Q: What surface does this nanobody cover on its target, a DUF3757 domain-containing protein from Pseudomonas?

The target sequence: MHKLLILSAFTTLAYAGGALADSCPNASDITQKPMGQGFAYTAPGGWSGDNPVADEGDIKSFKFTAVKLNTEVALCDFEGSGPMAGARLALREAKTPDQGDWKDGFCKSGSNNPQDCTFK

The starting nanobody: EVQLVESGGGQVETGGSLRLSCQASGSPGRPRVTAWFRQRPGKEREFVATIHWDGTKKTYGSSVKGRFTISRDNAKSTVYLQMNSLKPEDTAVYYCYAKAKFFGSWGQGTQVTVSS

Predicted complex (target, then binder):
Amino acid sequence: MHKLLILSAFTTLAYAGGALADSCPNASDITQKPMGQGFAYTAPGGWSGDNPVADEGDIKSFKFTAVKLNTEVALCDFEGSGPMAGARLALREAKTPDQGDWKDGFCKSGSNNPQDCTFK
Amino acid sequence: EVQLVESGGGQVETGGSLRLSCQASGSPGRPRVTAWFRQRPGKEREFVATIHWDGTKKTYGSSVKGRFTISRDNAKSTVYLQMNSLKPEDTAVYYCYAKAKFFGSWGQGTQVTVSS
């Protein structure tokens, strides 16, 4: 009677991206790329968004104002000085509130500091 | 969410006029800014005009300045584009874009055709 032992090798990859963004990116780390009309915006940690009505200079005035955590996506809001300025940067990961004045997955920052609103 | 419906497109002869409408509905509040863009055949989408919700600032693309006028009626949640002195080069699909504080929405577009 041959008993086949099934060797289950679970290769656990160290989650090198386990240092998930625990706050929104700093406004100064946002970069832009032209996209015909307006600009695309990215930041370290996989954050991305666009504003099809933005001007090239808007990015200089960006300030973090809020984060919204939805079921599958985190949304970081940056306002600029003009009516067309601003960007919402998304990261398609489920996140949960950590520190800050969280209400229904929403956290505002009056100081423009992303550390006012942390998440995991 | 804000839903945008464009209307008022059609065919017109060179030198004619059309008035486009962009009516907003859905989620609460007025958008901060409403804009018109157009896409001419074989070209990238281009800016036409903007209006701030409080009416304090209007801007126009250089190819339409002096011929097109953007306006709004907040009671109807509607933004208008009055297009005068139309040229064949104005033939395009015209899109309404409305930006709330954090994100914007596009309409489906309305065709404008200017015959010579």

A: It covers a patch of strands and adjoining loops. The target's strands carry charged residues such as Asp77, Glu79 and Arg88, while its loops offer the nonpolar pairs Pro52 and Val53, and Pro83 and Met84. Numbering runs sequentially along each chain, with no antibody scheme. Nothing here is measured: the structures and all effects on binding are a model's predictions.

Q: How does the nanobody fare with G104D, in CDR3?

A: Gly104 has no steady contact with the target. The mutation is computed to be unfavorable, and the mutant cannot be placed reliably. The contacts offer no explanation.

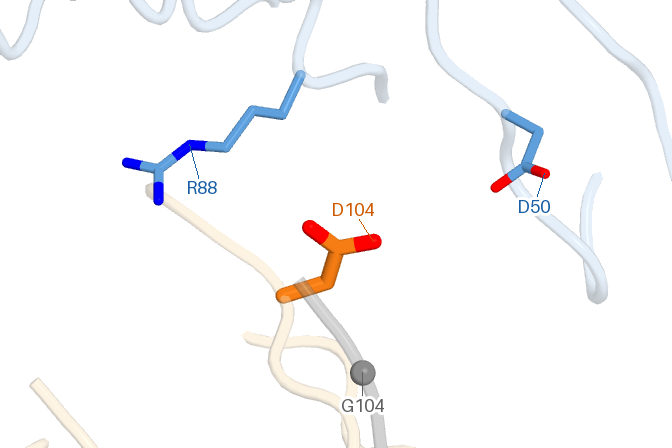
G104D beside target Asp50 and Arg88, with the old side chain gray, the new one orange and target residues blue. In every panel, a dashed line is a polar contact in that particular model; the text goes by what most predictions agree on, which may be fewer bonds.

Q: What about Y97I, also in CDR3?

A: Tyr97 lies against the target's Pro52 and Val53. Isoleucine is a predicted loss, with no dependable binding geometry. A flat ring probably covers that nonpolar pair better than a shorter, branched side chain.

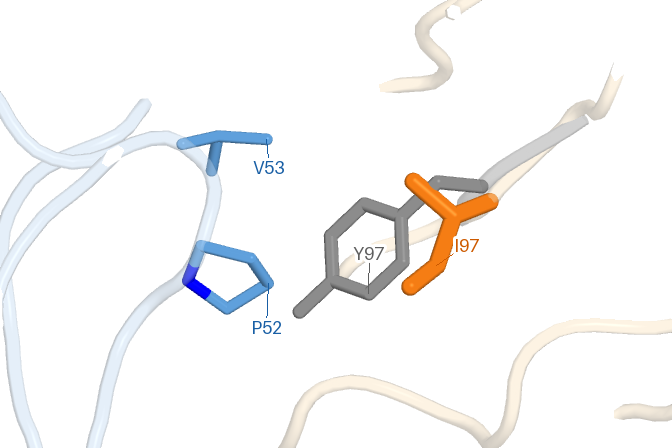
Y97I overlaid on the earlier design's pose, with target Pro52 and Val53.

Q: And V33W together with K101R?

A: Val33 in CDR1 touches the target's Pro83 and Met84, and Lys101 in CDR3 forms a salt bridge with its Glu79. The calculation disfavors the pair and leaves the complex uncertain. Arginine keeps the charge, so tryptophan's bulk is a suspect, but this mutant cannot separate them.

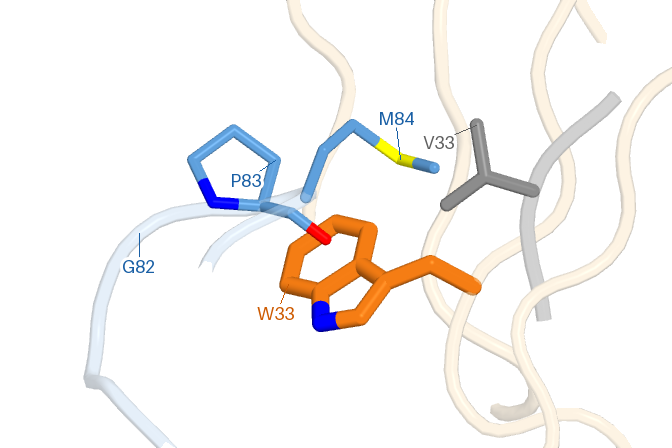
V33W with target Gly82, Pro83 and Met84.

Q: What does H52L do in CDR2?

A: His52 rests on the target's Pro83. Leucine is a predicted gain, and this mutant becomes the running best. Leu52 reaches Met84 as well as Pro83, suggesting that an aliphatic side chain suits this greasy loop better than a polar ring. Elsewhere, the binder's Arg32, Phe37 and Phe47 pick up target Pro83, Pro52 and Gln37 respectively, while its Thr50 leaves Met84 and its Phe102 leaves Arg88.

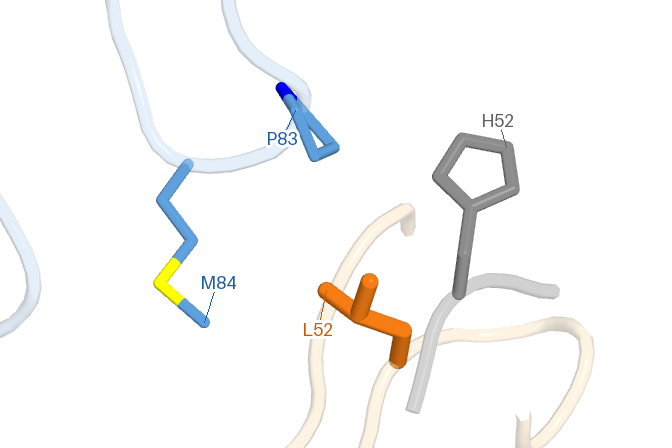
H52L with target Pro83 and Met84.

Q: On that background, what of D54E, K99R and G104D together?

A: Asp54 in CDR2 and Gly104 have no steady partners. Lys99 in CDR3 touches the target's Asn51 and Met84 and hydrogen-bonds to its Ala85 backbone. The combination is computed to be favorable, so all three mutations carry forward.

Arg99 lies against target Asn51 and Gly86, hydrogen-bonding to the Gly86 backbone. Asp104 only grazes target Asp50 and Arg88, and Glu54 still has no partner. The binder's Arg32 trades Pro83 for a salt bridge with Glu79, and its Phe102 exchanges Thr65 and Glu79 for Ala66 and a backbone hydrogen bond to Arg88. Arginine's broad hydrogen-bonding head may suit the exposed backbone, but no single mutation can take the credit.

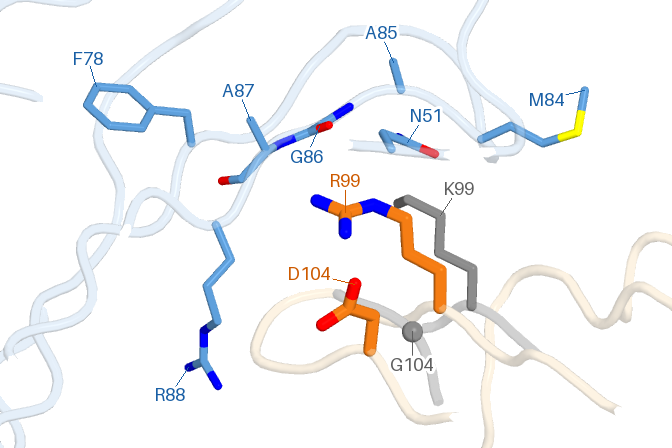
K99R and G104D with target residues including Asn51, Gly86 and Arg88.

Q: How about V33M with D104W?

A: Val33 now touches target Met84, and Asp104 brushes target Asp50 and Arg88. This mutant is a predicted loss. Met33 moves to target Val53, and Trp104 covers target Gly86, Ala87 and Arg88. The binder's Arg99 gains a salt bridge with Glu79 and hydrogen bonds to the Met84 and Ala85 backbones, but leaves Asn51. Its Phe37 loses Gln37, and its Tyr97 loses Val53. The added contacts apparently fail to repay the rearrangement.

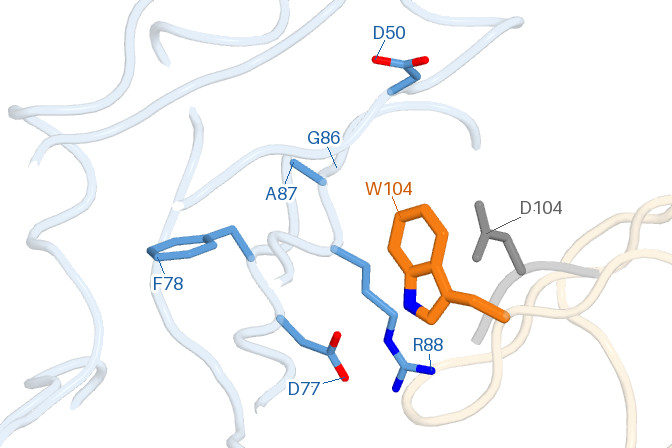
D104W with target residues including Gly86, Ala87 and Arg88.

Q: What happens with K101H?

A: In the running best, Lys101 lies against the target's Glu79. Histidine is disfavored by the calculation. It touches the same glutamate, so the contacts do not account for the difference.

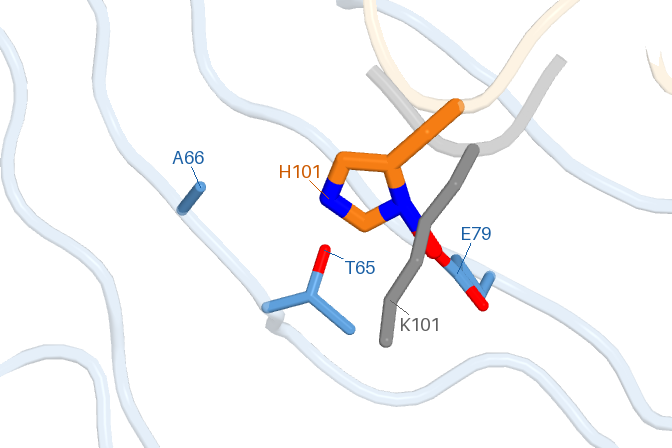
K101H with target Thr65, Ala66 and Glu79.

Q: And L52F?

A: Leu52 currently sits on the target's Pro83. Phenylalanine is a large predicted loss, even though it touches both Pro83 and Met84. Since histidine also trails leucine, the site may accommodate a branched aliphatic group more easily than a rigid ring.

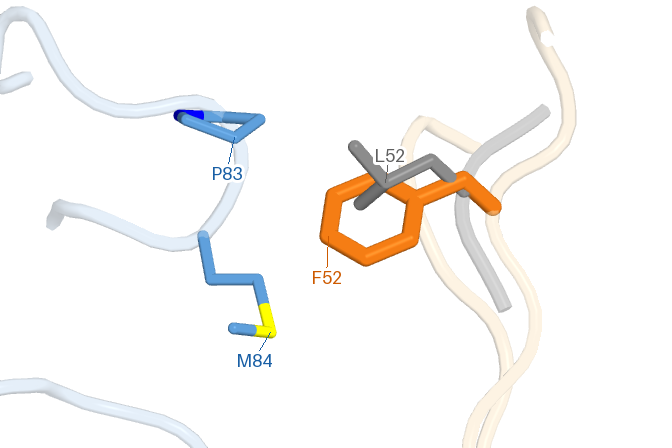
L52F with target Pro83 and Met84.

Q: What does R32W do in CDR1?

A: Arg32 forms a salt bridge with the target's Glu79. Replacing it is computed to be strongly unfavorable, and no reliable complex emerges. Tryptophan cannot supply the positive charge, which probably helps anchor this loop.

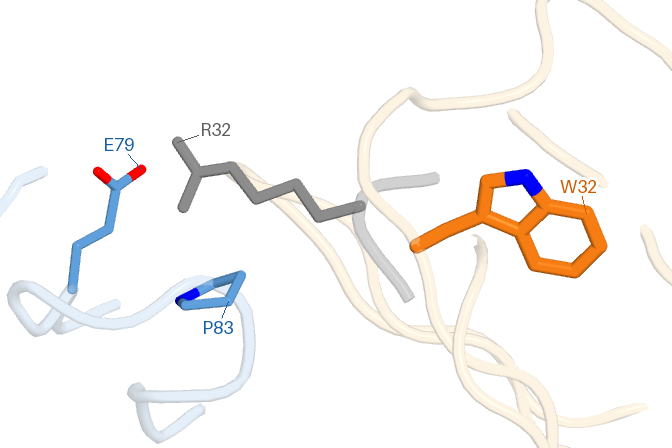
R32W with target Glu79 and Pro83.

Q: How does R99L fare?

A: Arg99 contacts the target's Asn51 and Gly86 and donates a hydrogen bond to the Gly86 backbone. The calculation strongly disfavors leucine and cannot settle the mutant on the target. A shorter side chain with no hydrogen-bond donor likely suits this polar spot poorly.

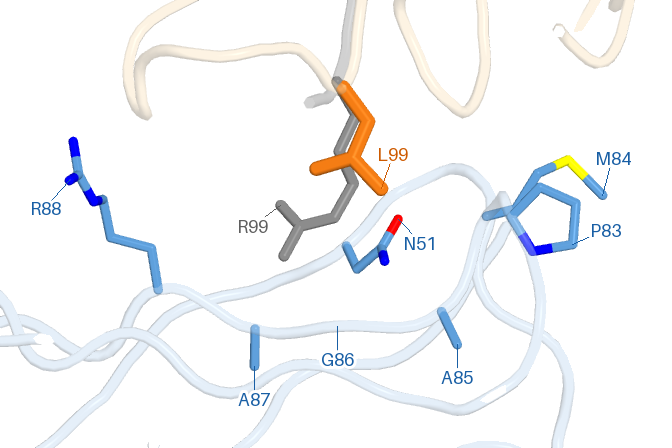
R99L overlaid on the earlier pose, near target Asn51, Met84 and Gly86.

Q: And R99S at the same position?

A: It replaces the same arginine, with its hold on target Asn51 and Gly86. This too is a large predicted loss, with the placement unresolved. Serine can hydrogen-bond, so polarity alone seems insufficient without reach or positive charge.

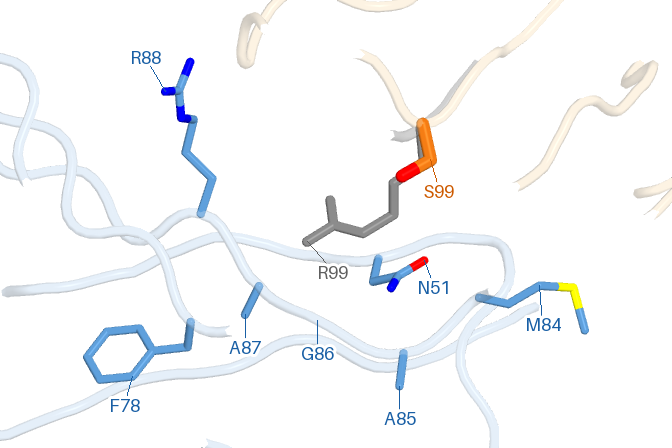
R99S overlaid on the earlier pose, near target Asn51, Ala85 and Gly86.

Q: What about R32K with V33P?

A: Arg32 pairs with target Glu79, and Val33 touches target Met84. The double mutant is computed to be highly unfavorable and has no trustworthy pose. Lysine keeps the charge but alters its geometry, while proline constrains the backbone. Either could unsettle CDR1.

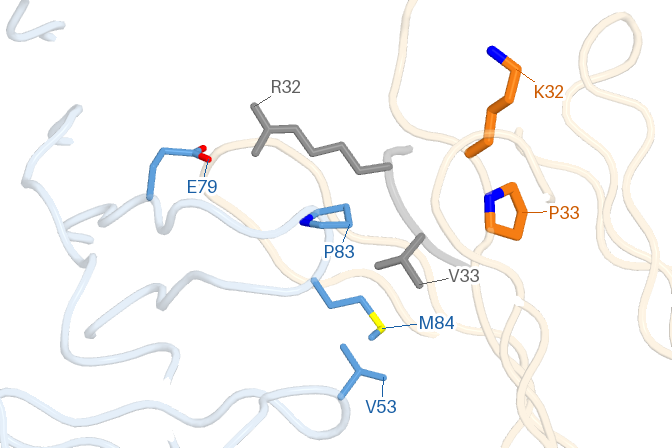
R32K and V33P overlaid on the earlier pose, with target Val53, Glu79, Pro83 and Met84.

Q: What does V33W do alone?

A: Val33 sits against the target's Met84. Tryptophan brings a large predicted loss, and the binding geometry becomes uncertain. With the mutation isolated, a likely reading is that the site lacks room for so large a ring system.

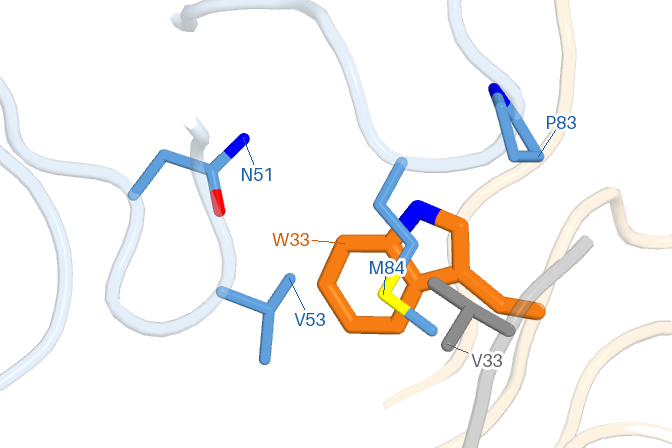
V33W with target Asn51, Val53, Pro83 and Met84.

Q: And V33M, Y97I and K101H combined?

A: On the target, Val33 touches Met84, Tyr97 covers Pro52 and Val53, and Lys101 meets Glu79. The trio is strongly disfavored by the calculation, with no clear placement. Each mutation has already appeared in a disfavored mutant, so their costs may accumulate, in unknown shares.

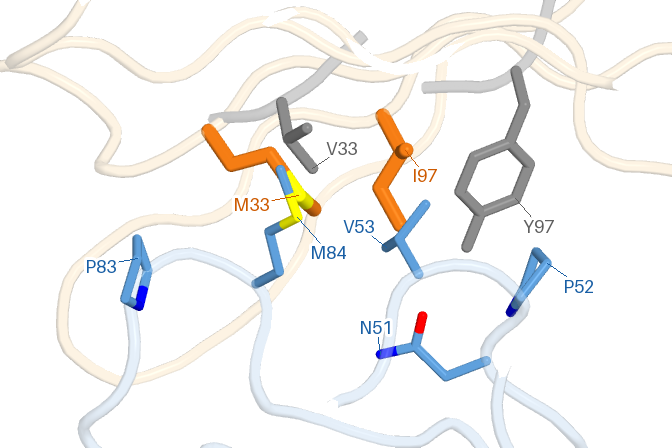
V33M and Y97I with target residues including Pro52, Val53 and Met84.

Q: What happens with F102Y in CDR3?

A: Phe102 nestles against the target's Ala66, Phe106 and Lys108, and its backbone hydrogen-bonds to target Arg88. Tyrosine is favored by the calculation and joins the running best. The contacts are unchanged, so they do not explain the gain. Possibly the hydroxyl suits the polar surroundings while the ring preserves the packing.

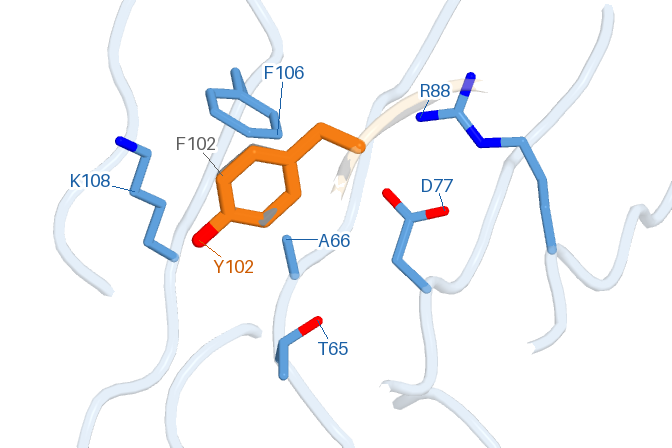
F102Y with target residues including Ala66, Arg88, Phe106 and Lys108.

Q: How about R32V, Y97W and Y102L together?

A: Arg32 pairs with target Glu79 and now also touches Pro83. Tyr97 covers target Pro52 and Val53, and Tyr102 holds the site just described. The result is a large predicted loss, without a dependable complex. The mutant removes a charge, enlarges one ring and deletes another, and any of these could be responsible.

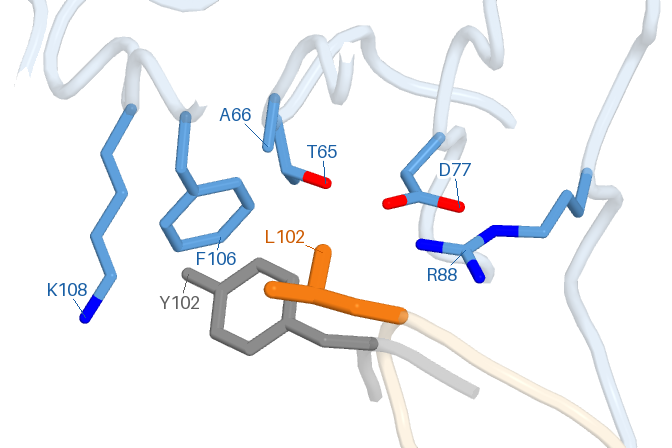
Y102L overlaid on the earlier pose, near target Ala66, Phe106 and Lys108.

Q: And L52P with Y97G?

A: The binder's Leu52 rests on target Pro83, and its Tyr97 on target Pro52 and Val53. This pair is computed to be strongly unfavorable, and its position on the target is unclear. Glycine removes the ring's entire packing surface and proline may distort CDR2, but their effects cannot be separated.

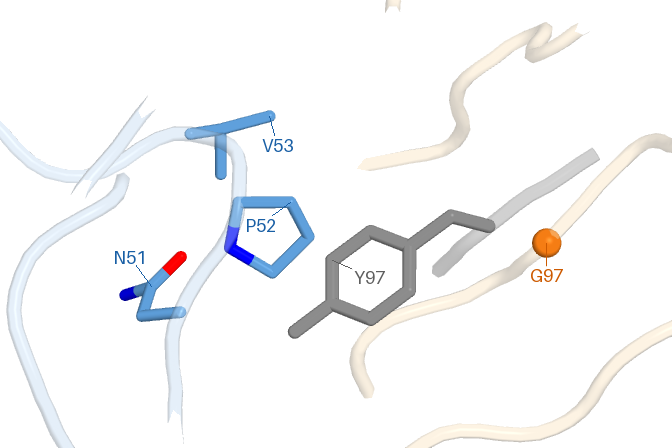
Y97G with target Asn51, Pro52 and Val53.

Q: What does D104N do?

A: Asp104 makes only glancing contact with the target's Asp50 and Arg88. Asparagine is a predicted loss, although it skims the same two residues. A negative charge near Arg88 may help in this background. Any such benefit seems to depend on context, since G104D alone is disfavored in the starting design.

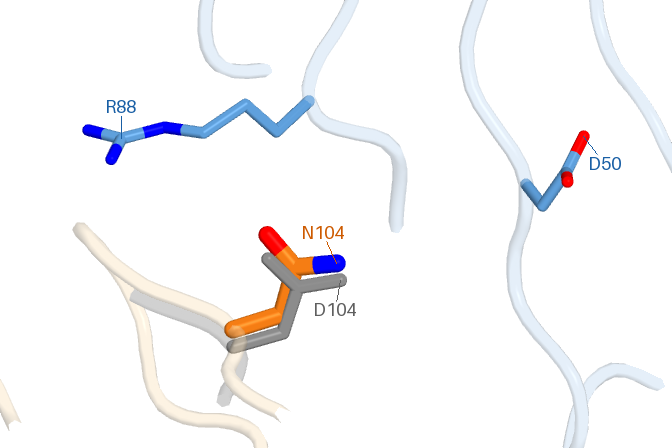
D104N with target Asp50 and Arg88.

Q: What about A100G with K101P, both in CDR3?

A: Ala100 has no steady target contact, and Lys101 now lies against target Thr65. The pair is computed to be favorable and becomes the running best. Gly100 just brushes target Glu79, and Pro101 lightly meets target Thr65, Asp77 and Glu79. Such faint contacts explain little. Glycine and proline may favor a turn that positions the binder's Arg99 and Tyr102, though neither mutation is seen alone.

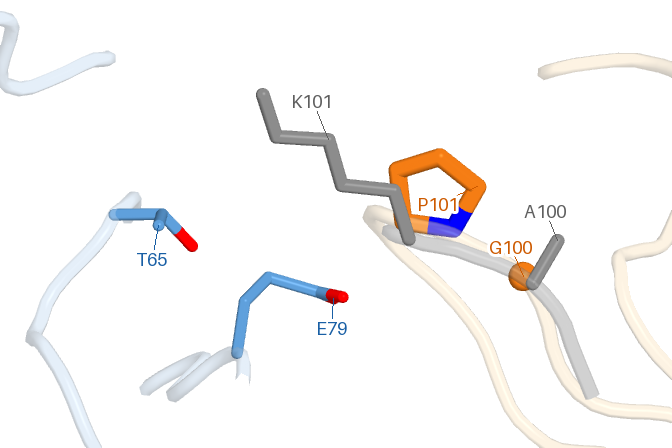
A100G and K101P with target Thr65 and Glu79.

Q: Which design is best overall?

A: The one carrying H52L, D54E, K99R, A100G, K101P, F102Y and G104D. It is a large predicted gain over the start, and its interface is modelled with confidence.

Its sequence: EVQLVESGGGQVETGGSLRLSCQASGSPGRPRVTAWFRQRPGKEREFVATILWEGTKKTYGSSVKGRFTISRDNAKSTVYLQMNSLKPEDTAVYYCYARGPYFDSWGQGTQVTVSS

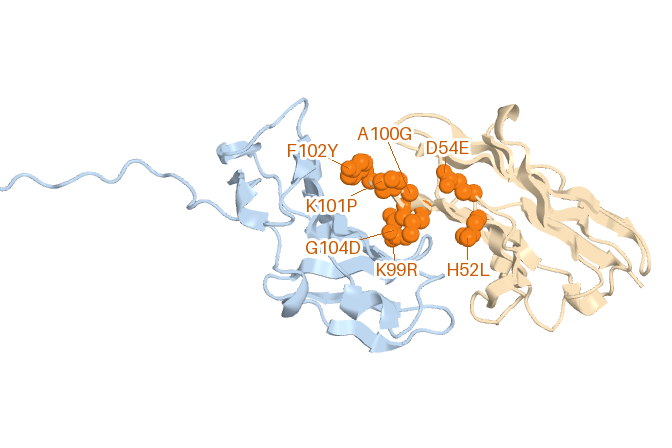
The whole final complex, with the target pale blue, the binder pale orange and side chains that differ from the start as orange spheres.

Q: So what does this target want from a binder?

A: The predictions favor two long, positively charged side chains: Arg32, pairing with target Glu79, and Arg99, reaching target Asn51 and Gly86. They also favor two tyrosines: Tyr97 over target Pro52 and Val53, and Tyr102 against target Ala66, Phe106 and Lys108, with its backbone bonded to Arg88.

The target's loop at Pro83 and Met84 is best served by modest aliphatic residues, the binder's Val33 and Leu52. Framework residues Phe37, Phe47 and Trp106 complete the modelled interface around target Gln37, Pro52 and Val53, though no mutant probes them. Within CDR3, Gly100 and Pro101 are favored as a pair, and Asp104 is preferred to asparagine.

The predictions argue against large rings at binder positions 33 and 52, removing the charge at 32, shortening and neutralizing 99, or giving up the ring at 97. They also caution against chasing extra contacts at the expense of existing ones, because a side chain that touches more of this target can still be computed to be unfavorable.